The target is a PilZ domain-containing protein from Acinetobacter.

Target sequence: MVQTQQTATHGERRQNSRADALLRFNYQEISKEQAQLDPYNPDFMIPRYFLLLSELAQIDSVLGWEIDAIKTEQPGLGHILGLLNQKLDLINTTAYDSLQNMLPSPKKVNISESGLSFFTKDALRNDSYIHLTFADTENHFQVAATAHVVYSIVGDDGMSRIGAHFISIHPKDREKLADSVEQLNEH

Starting minibinder: GFASALARLLLKVLVLLILLAIYLEDAEASGRNRRRRRRRRRHSRRLRRLLRDLMRKIRRLQHSSFNDPEDIEAFIEFLDNVLYFASKILRNQ

Modelled complex:
Amino acid sequence: MVQTQQTATHGERRQNSRADALLRFNYQEISKEQAQLDPYNPDFMIPRYFLLLSELAQIDSVLGWEIDAIKTEQPGLGHILGLLNQKLDLINTTAYDSLQNMLPSPKKVNISESGLSFFTKDALRNDSYIHLTFADTENHFQVAATAHVVYSIVGDDGMSRIGAHFISIHPKDREKLADSVEQLNEH
Amino acid sequence: GFASALARLLLKVLVLLILLAIYLEDAEASGRNRRRRRRRRRHSRRLRRLLRDLMRKIRRLQHSSFNDPEDIEAFIEFLDNVLYFASKILRNQ
Repeated sequence: MVQTQQTATHGERRQNSRADALLRFNYQEISKEQAQLDPYNPDFMIPRYFLLLSELAQIDSVLGWEIDAIKTEQPGLGHILGLLNQKLDLINTTAYDSLQNMLPSPKKVNISESGLSFFTKDALRNDSYIHLTFADTENHFQVAATAHVVYSIVGDDGMSRIGAHFISIHPKDREKLADSVEQLNEH
Repeated sequence: GFASALARLLLKVLVLLILLAIYLEDAEASGRNRRRRRRRRRHSRRLRRLLRDLMRKIRRLQHSSFNDPEDIEAFIEFLDNVLYFASKILRNQ
């Protein structure tokens, strides 16, 4: 009698998982030497809105826990701070909607924690290097990375399918990508 | 603590106001409509005043323990005014 086959562990599936998504991203070609730099290096000319959105995410990662702690000791003050923060979140959401002309249009991408693939009209060559920024206001994550273009395949319609592997990416940004891929596959 | 959470809220307001300033600056440079450009320049001046007022509030926070109900109420009123102004700018788009 044949038993059910073993499945991959959760950690192995997460590392190997890919997902299709619509993401707002920019890329620009860089040198091999630049690809070794911190993806947030000022020399990459990262858009100001991206840096500010990243700062907001950083603040929010701590603020909720701080307010909850205050609610435990000083419930009235904690409640007031929570309401003020909710107002800021509403304004923040409205700001993202109004800044759409500063954001790149959403593009179909296939993502994983280790890389991405996408289509472009640009003539990117094999073994070139790119800097990437992803900004997704609906899922509240921002990622910057450098990557190695491992393939560029021209299709019949003149669009190239690009496959790239990350070279430099902050661990926190890699974690956000892994979480996003897992969430997209579970739906 | 309370002082730390309040400082982070003020920083969040500051970042939001800077985003709005970038938004207004970009729209002003577009220059499509004379009436819209005039309105956006007025909003930009108002926004710069709000940024100066925010910086004064931050300096006052450094000298206060926020134990006085009057100080807390004044801070809440300031935040409400900033949020109303920001929502007005963003929704008139």

All structures and binding effects described here are computed, and none is measured.

Round 1 tests R8→G + K12→R + E25→Q in the binder. For this variant, the predicted strength of binding shrinks sharply, and the starting design remains the parent sequence. In the parent's first helix, R8 forms a salt bridge with target E66, K12 with target D60 and D89, and E25 with target R48. The variant cannot be placed on the target with confidence, so its contacts are unknown. Lost charge pairs and a helix-loosening glycine are plausible causes.

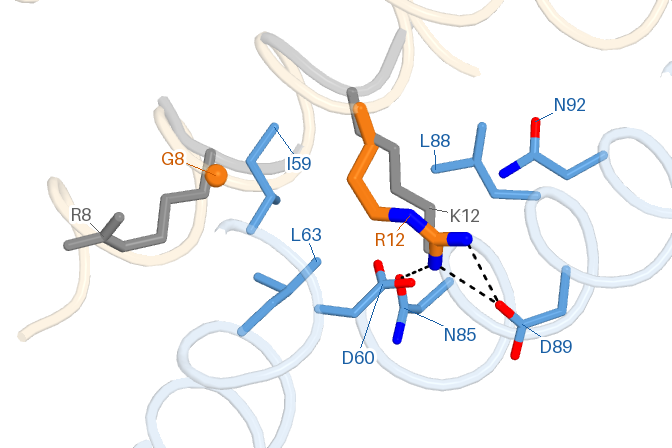
K12→R and R8→G with target I59, D60, L63, N85 and D89; in close-ups, old side chains are gray, new ones orange and target residues blue. The close-ups each come from a single predicted structure, whose polar contacts are dashed; a bond that most other predictions lack is treated as absent in the text.

Round 2 tests D26→W. In this variant, the modelled interaction with the target is preserved, and the parent stays. D26 lies against target M102, and tryptophan also reaches target N101, with no evident benefit.

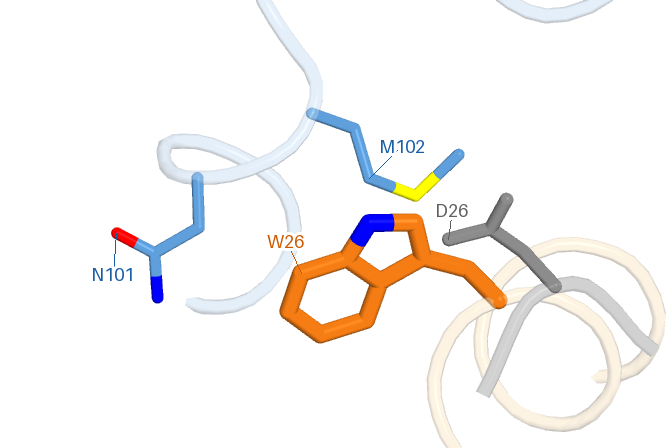
D26→W with target N101 and M102.

Round 3 tests R8→K + L11→K + S87→N. With these substitutions, predicted binding comes out about equal to the parent's, and none is kept. K8 retains the salt bridge to target E66, suggesting that either positive side chain serves. K11 touches target I59 as leucine did, and N87, in the third helix, adds a contact with target I91.

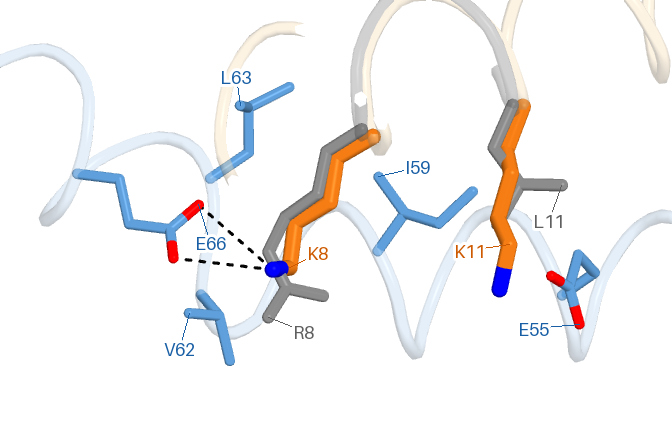
R8→K and L11→K with target E55, I59, V62 and E66.

Round 4 tests Y23→K. For this variant, the computed strength of binding grows, and it becomes the parent sequence. Lysine meets target S98 and L99 just as tyrosine did, while binder L16 gains a contact with target L88 and binder L19 with target L99. The slimmer side chain may let the first helix settle more closely.

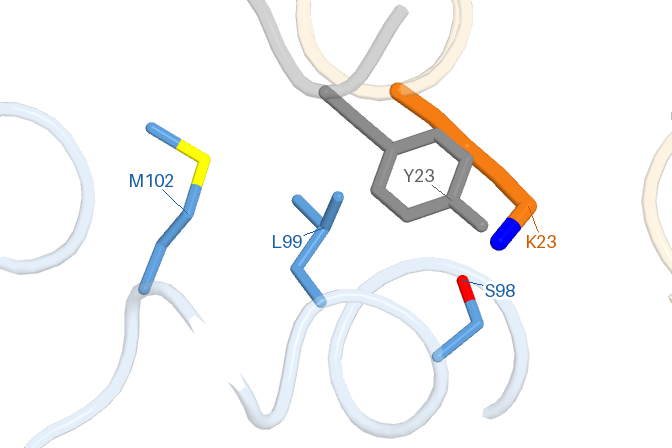
Y23→K with target S98, L99 and M102.

Round 5 tests I22→L. The interaction with the target is predicted to be preserved, and I22 stays. Both isomers rest against target R48, L99 and M102, so the position of the branch seems unimportant.

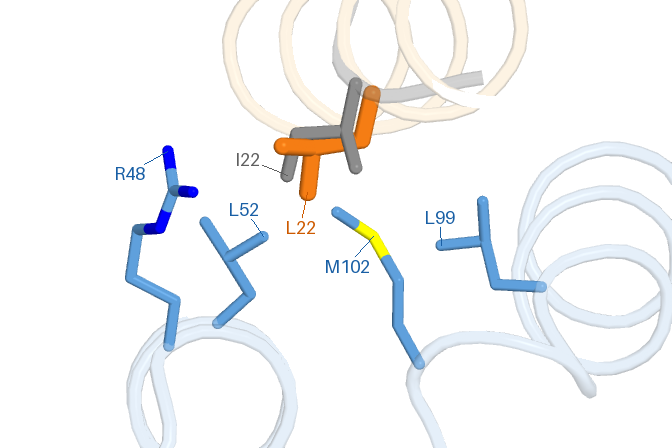
I22→L with target R48, L99 and M102.

Round 6 tests L11→V + I22→Q + I72→W. Modelled binding comes out far weaker than for the parent, and the variant is dropped. V11 still touches target I59, and W72 makes fuller contact with target L77 than isoleucine did. Q22 keeps target M102 but loses R48 and L99, and binder L16 and K23 also lose contacts. A polar amide may suit the greasy surroundings of position 22 poorly, though the other substitutions could contribute.

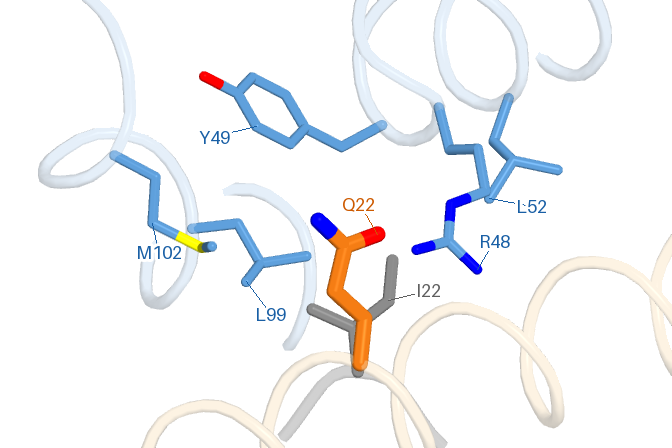
I22→Q with target R48, L99 and M102.

Round 7 tests F2→L + L11→K + L47→T. For this variant, the predicted strength of binding grows, and it takes over as parent. L2 keeps phenylalanine's contact with target L77, and position 47, in the second helix, stays off the interface. K11 retains target I59 and adds a salt bridge to target E55, while a few nonpolar contacts elsewhere disappear. The charge pair may help, but L11→K was also part of the neutral round 3, where no such bridge formed.

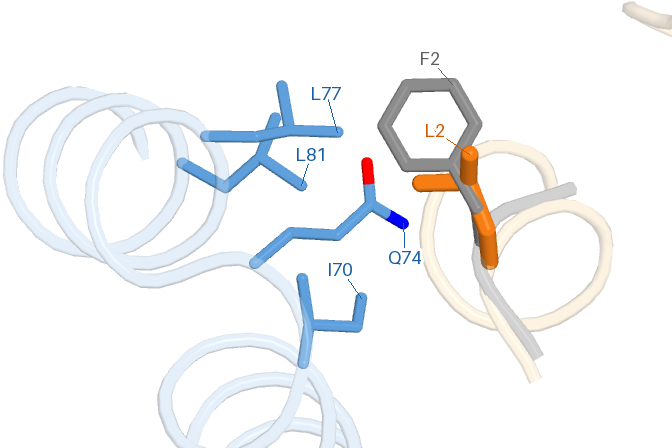
F2→L with target I70, Q74, L77 and L81.

Round 8 tests A5→V. In this variant, the computed interaction is preserved, and the parent is unchanged. Alanine only grazes target L63, E66 and I70, whereas valine sits firmly against them and reaches target I67. However, binder L6 and L9 lose target L81, and L9 also loses target L63, so the gains may be offset.

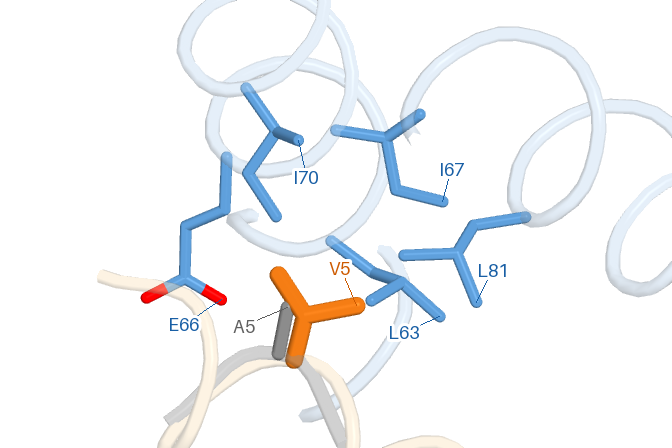
A5→V with target L63, E66, I67, I70 and L81.

Round 9 tests K12→N + L16→T + L83→I. Predicted binding comes out far weaker than for the parent, which is retained. N12 keeps lysine's hydrogen bond to target N85 and adds one to target N92, but cannot form the salt bridges to target D60 and D89. T16 also hydrogen-bonds to target N92, giving up leucine's contacts with target L88 and I91. I83 keeps its predecessor's contacts and adds target L84. The new hydrogen bonds seem a poor exchange for charge pairs and hydrophobic burial.

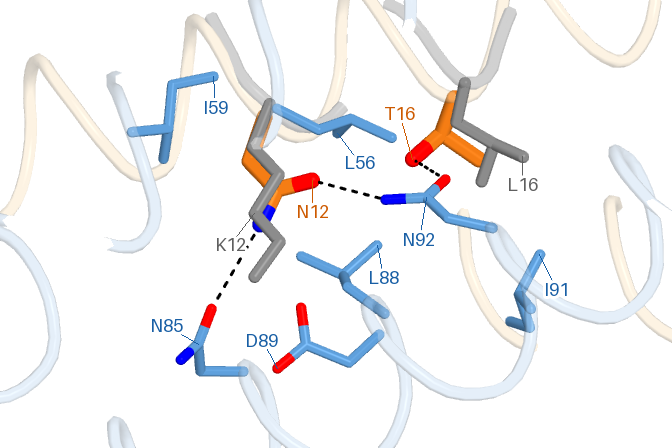
K12→N and L16→T with target N85, L88, D89, I91 and N92.

Round 10 tests L16→F + D26→N + I76→T. The modelled strength of binding shrinks greatly, and the variant is discarded. F16 keeps target I91 and reaches A95, but loses target L88 and N92. N26 still meets target M102, and T76 still meets target I80 and L84, now bringing a hydroxyl to that nonpolar surface. Either an ill-fitting ring at 16 or polarity at 76 could be responsible.

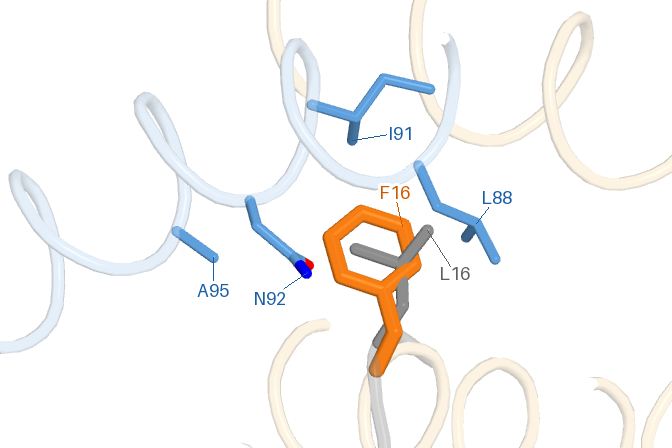
L16→F with target L88, I91, N92 and A95.

Round 11 tests L20→V + K23→T + I76→S. The predicted interaction is greatly weakened, and the parent stays. V20 loses leucine's faint contact with target A95, and T23 touches target L99 instead of S98. S76 gives up target I80 and only brushes L84. Together with round 10, this suggests that position 76 needs a sizeable hydrophobic side chain, although neither round isolates it.

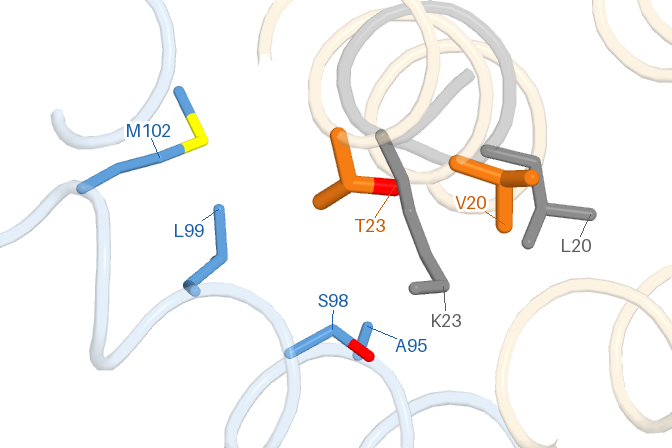
K23→T and L20→V with target A95, S98 and L99.

Round 12 tests A5→V + L9→V + I18→Q. Computed binding comes out stronger than for the parent, and this variant replaces it. V5 lies against target E66 and I70, while the shorter V9 keeps target L63 and releases L81 and N85. Q18 retains isoleucine's contact with target L52 and adds a hydrogen bond to target R48. Binder L2 and R8 gain nonpolar contacts, though binder S4 loses its hydrogen bond to target E66. Since A5→V alone was neutral, the gain may come from Q18, or from V9 making room for V5 one turn away.

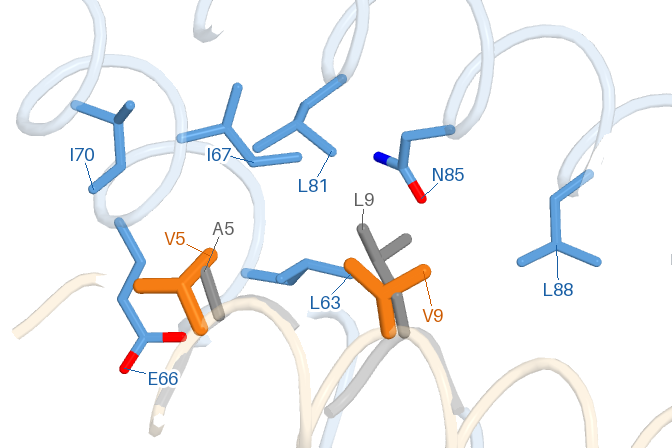
L9→V and A5→V with target L63, E66, I70, L81 and N85.

Round 13 tests D26→W on the new parent. The predicted strength of binding persists, and D26 stays. Tryptophan extends from target M102 to L99 and L103, but binder I22 loses target M102. As in round 2, extra bulk here brings no apparent gain.

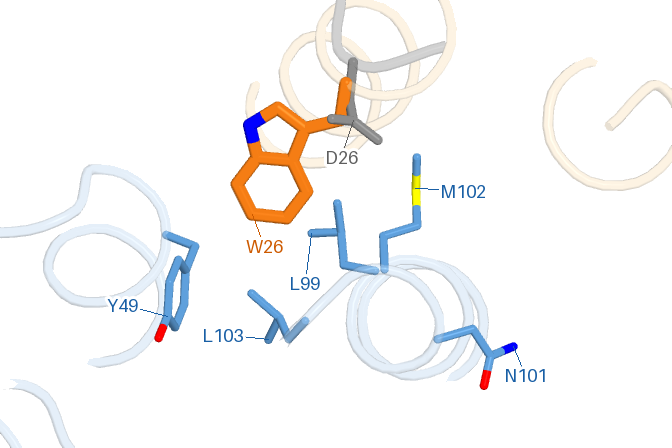
D26→W with target L99, M102 and L103.

Round 14 tests L6→I + R8→E + L16→I. The modelled interaction is weakened, and the variant is set aside. I6 loses leucine's contact with target L81, and I16 exchanges target I91 for L88. E8 replaces the salt bridge to target E66 with two negative charges close together. Repulsion is a likely contributor, consistent with the tolerance for lysine in round 3.

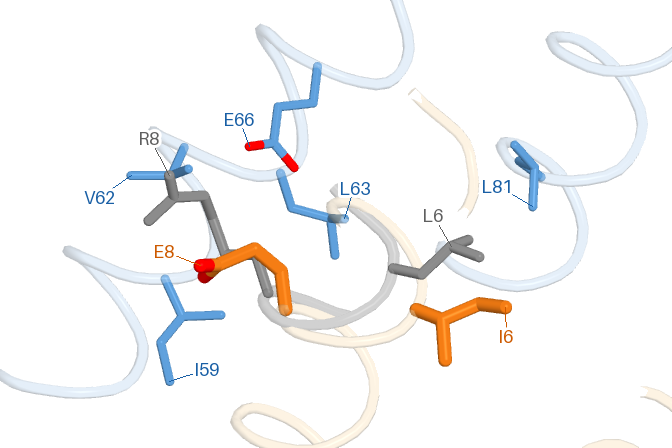
R8→E and L6→I with target V62, L63, E66 and L81.

Round 15 tests L83→M. Predicted binding comes out about equal to the parent's, and L83 stays. Methionine keeps target K87, L88 and I91 and adds L84, so this patch appears to accept either hydrophobic side chain.

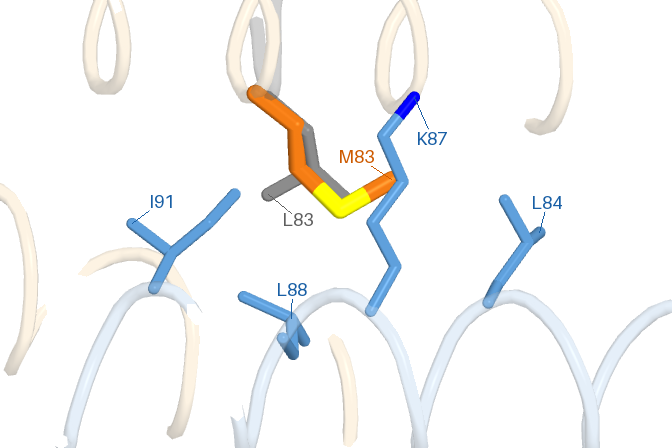
L83→M with target L84, K87, L88 and I91.

Round 16 tests L2→I + I76→M + L83→T. The computed strength of binding shrinks, and the parent is retained. I2 keeps target L77 but loses I70, and M76 adds target L81 to isoleucine's partners, while binder L6 and I72 lose contacts. T83 touches the same residues as leucine, but being smaller and polar may cover them less well. The cause cannot be assigned to one substitution.

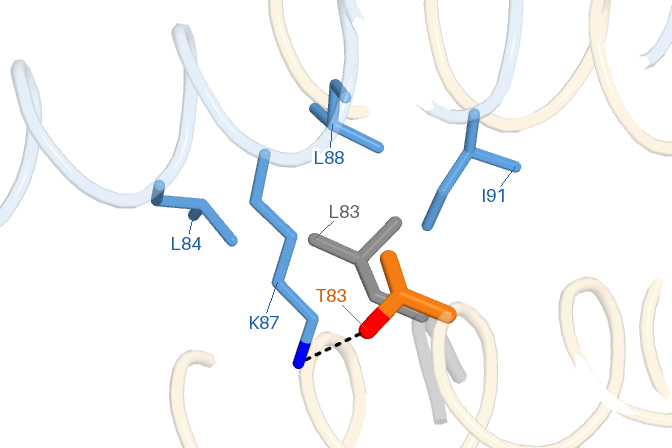
L83→T with target K87, L88 and I91.

Round 17 tests D26→Y + I58→T + S87→N. The interaction is predicted to be preserved, and the parent stays. Y26 meets target M102 as aspartate did, position 58 remains off the interface, and position 87 only skims target I91 before and after. Binder I22 loses target M102, and binder D80 loses its salt bridge to target K87, at no evident net cost.

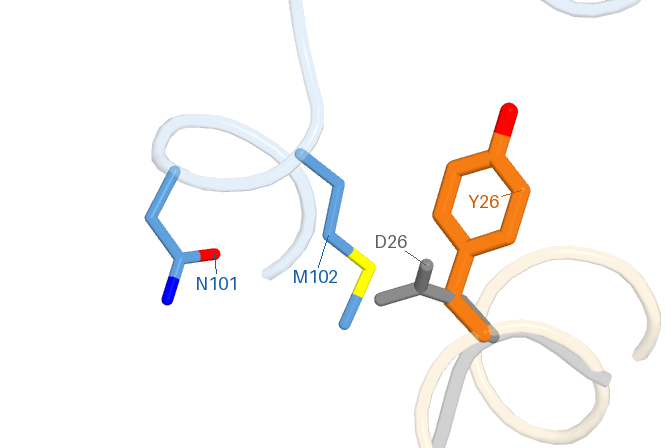
D26→Y with target N101 and M102.

The best design is the round 12 variant, predicted to bind far more strongly than the start, with a confidently modelled interface. It carries F2→L + A5→V + L9→V + L11→K + I18→Q + Y23→K + L47→T.

Final minibinder: GLASVLARVLKKVLVLLQLLAIKLEDAEASGRNRRRRRRRRRHSRRTRRLLRDLMRKIRRLQHSSFNDPEDIEAFIEFLDNVLYFASKILRNQ

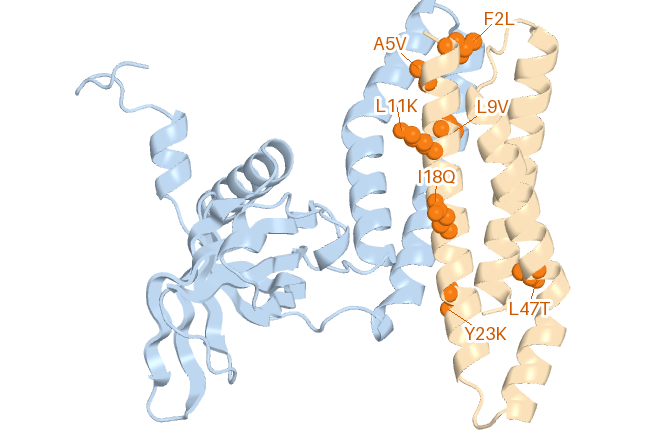
The final complex, with the target pale blue, the binder pale orange and side chains that differ from the start as orange spheres.

The predictions favor a binder whose first and third helices cover the target's hydrophobic helical surface and pair with nearby charges. On the first helix, they favor a positive residue at 8 for target E66 and lysine at 12 for target D60, D89 and N85. Aliphatic side chains suit positions 2, 5, 6 and 9 against target L63, I70, L77 and L81, as do leucine at 16 near target I91 and isoleucine or leucine at 22 near target M102. Lysine is preferred to tyrosine at 23. K11 and Q18 belong to improved variants, though neither is tested alone and the K11 salt bridge is absent from the final model. On the third helix, the predictions favor isoleucine at 76 against target I80 and L84, and leucine or methionine at 83 against target L88 and I91.

They disfavor variants that remove or reverse the charge at 8, remove it at 12, or put polar residues at 16, 22, 76 or 83, although all this evidence comes from combined substitutions. Aromatic bulk at 26 adds no predicted binding.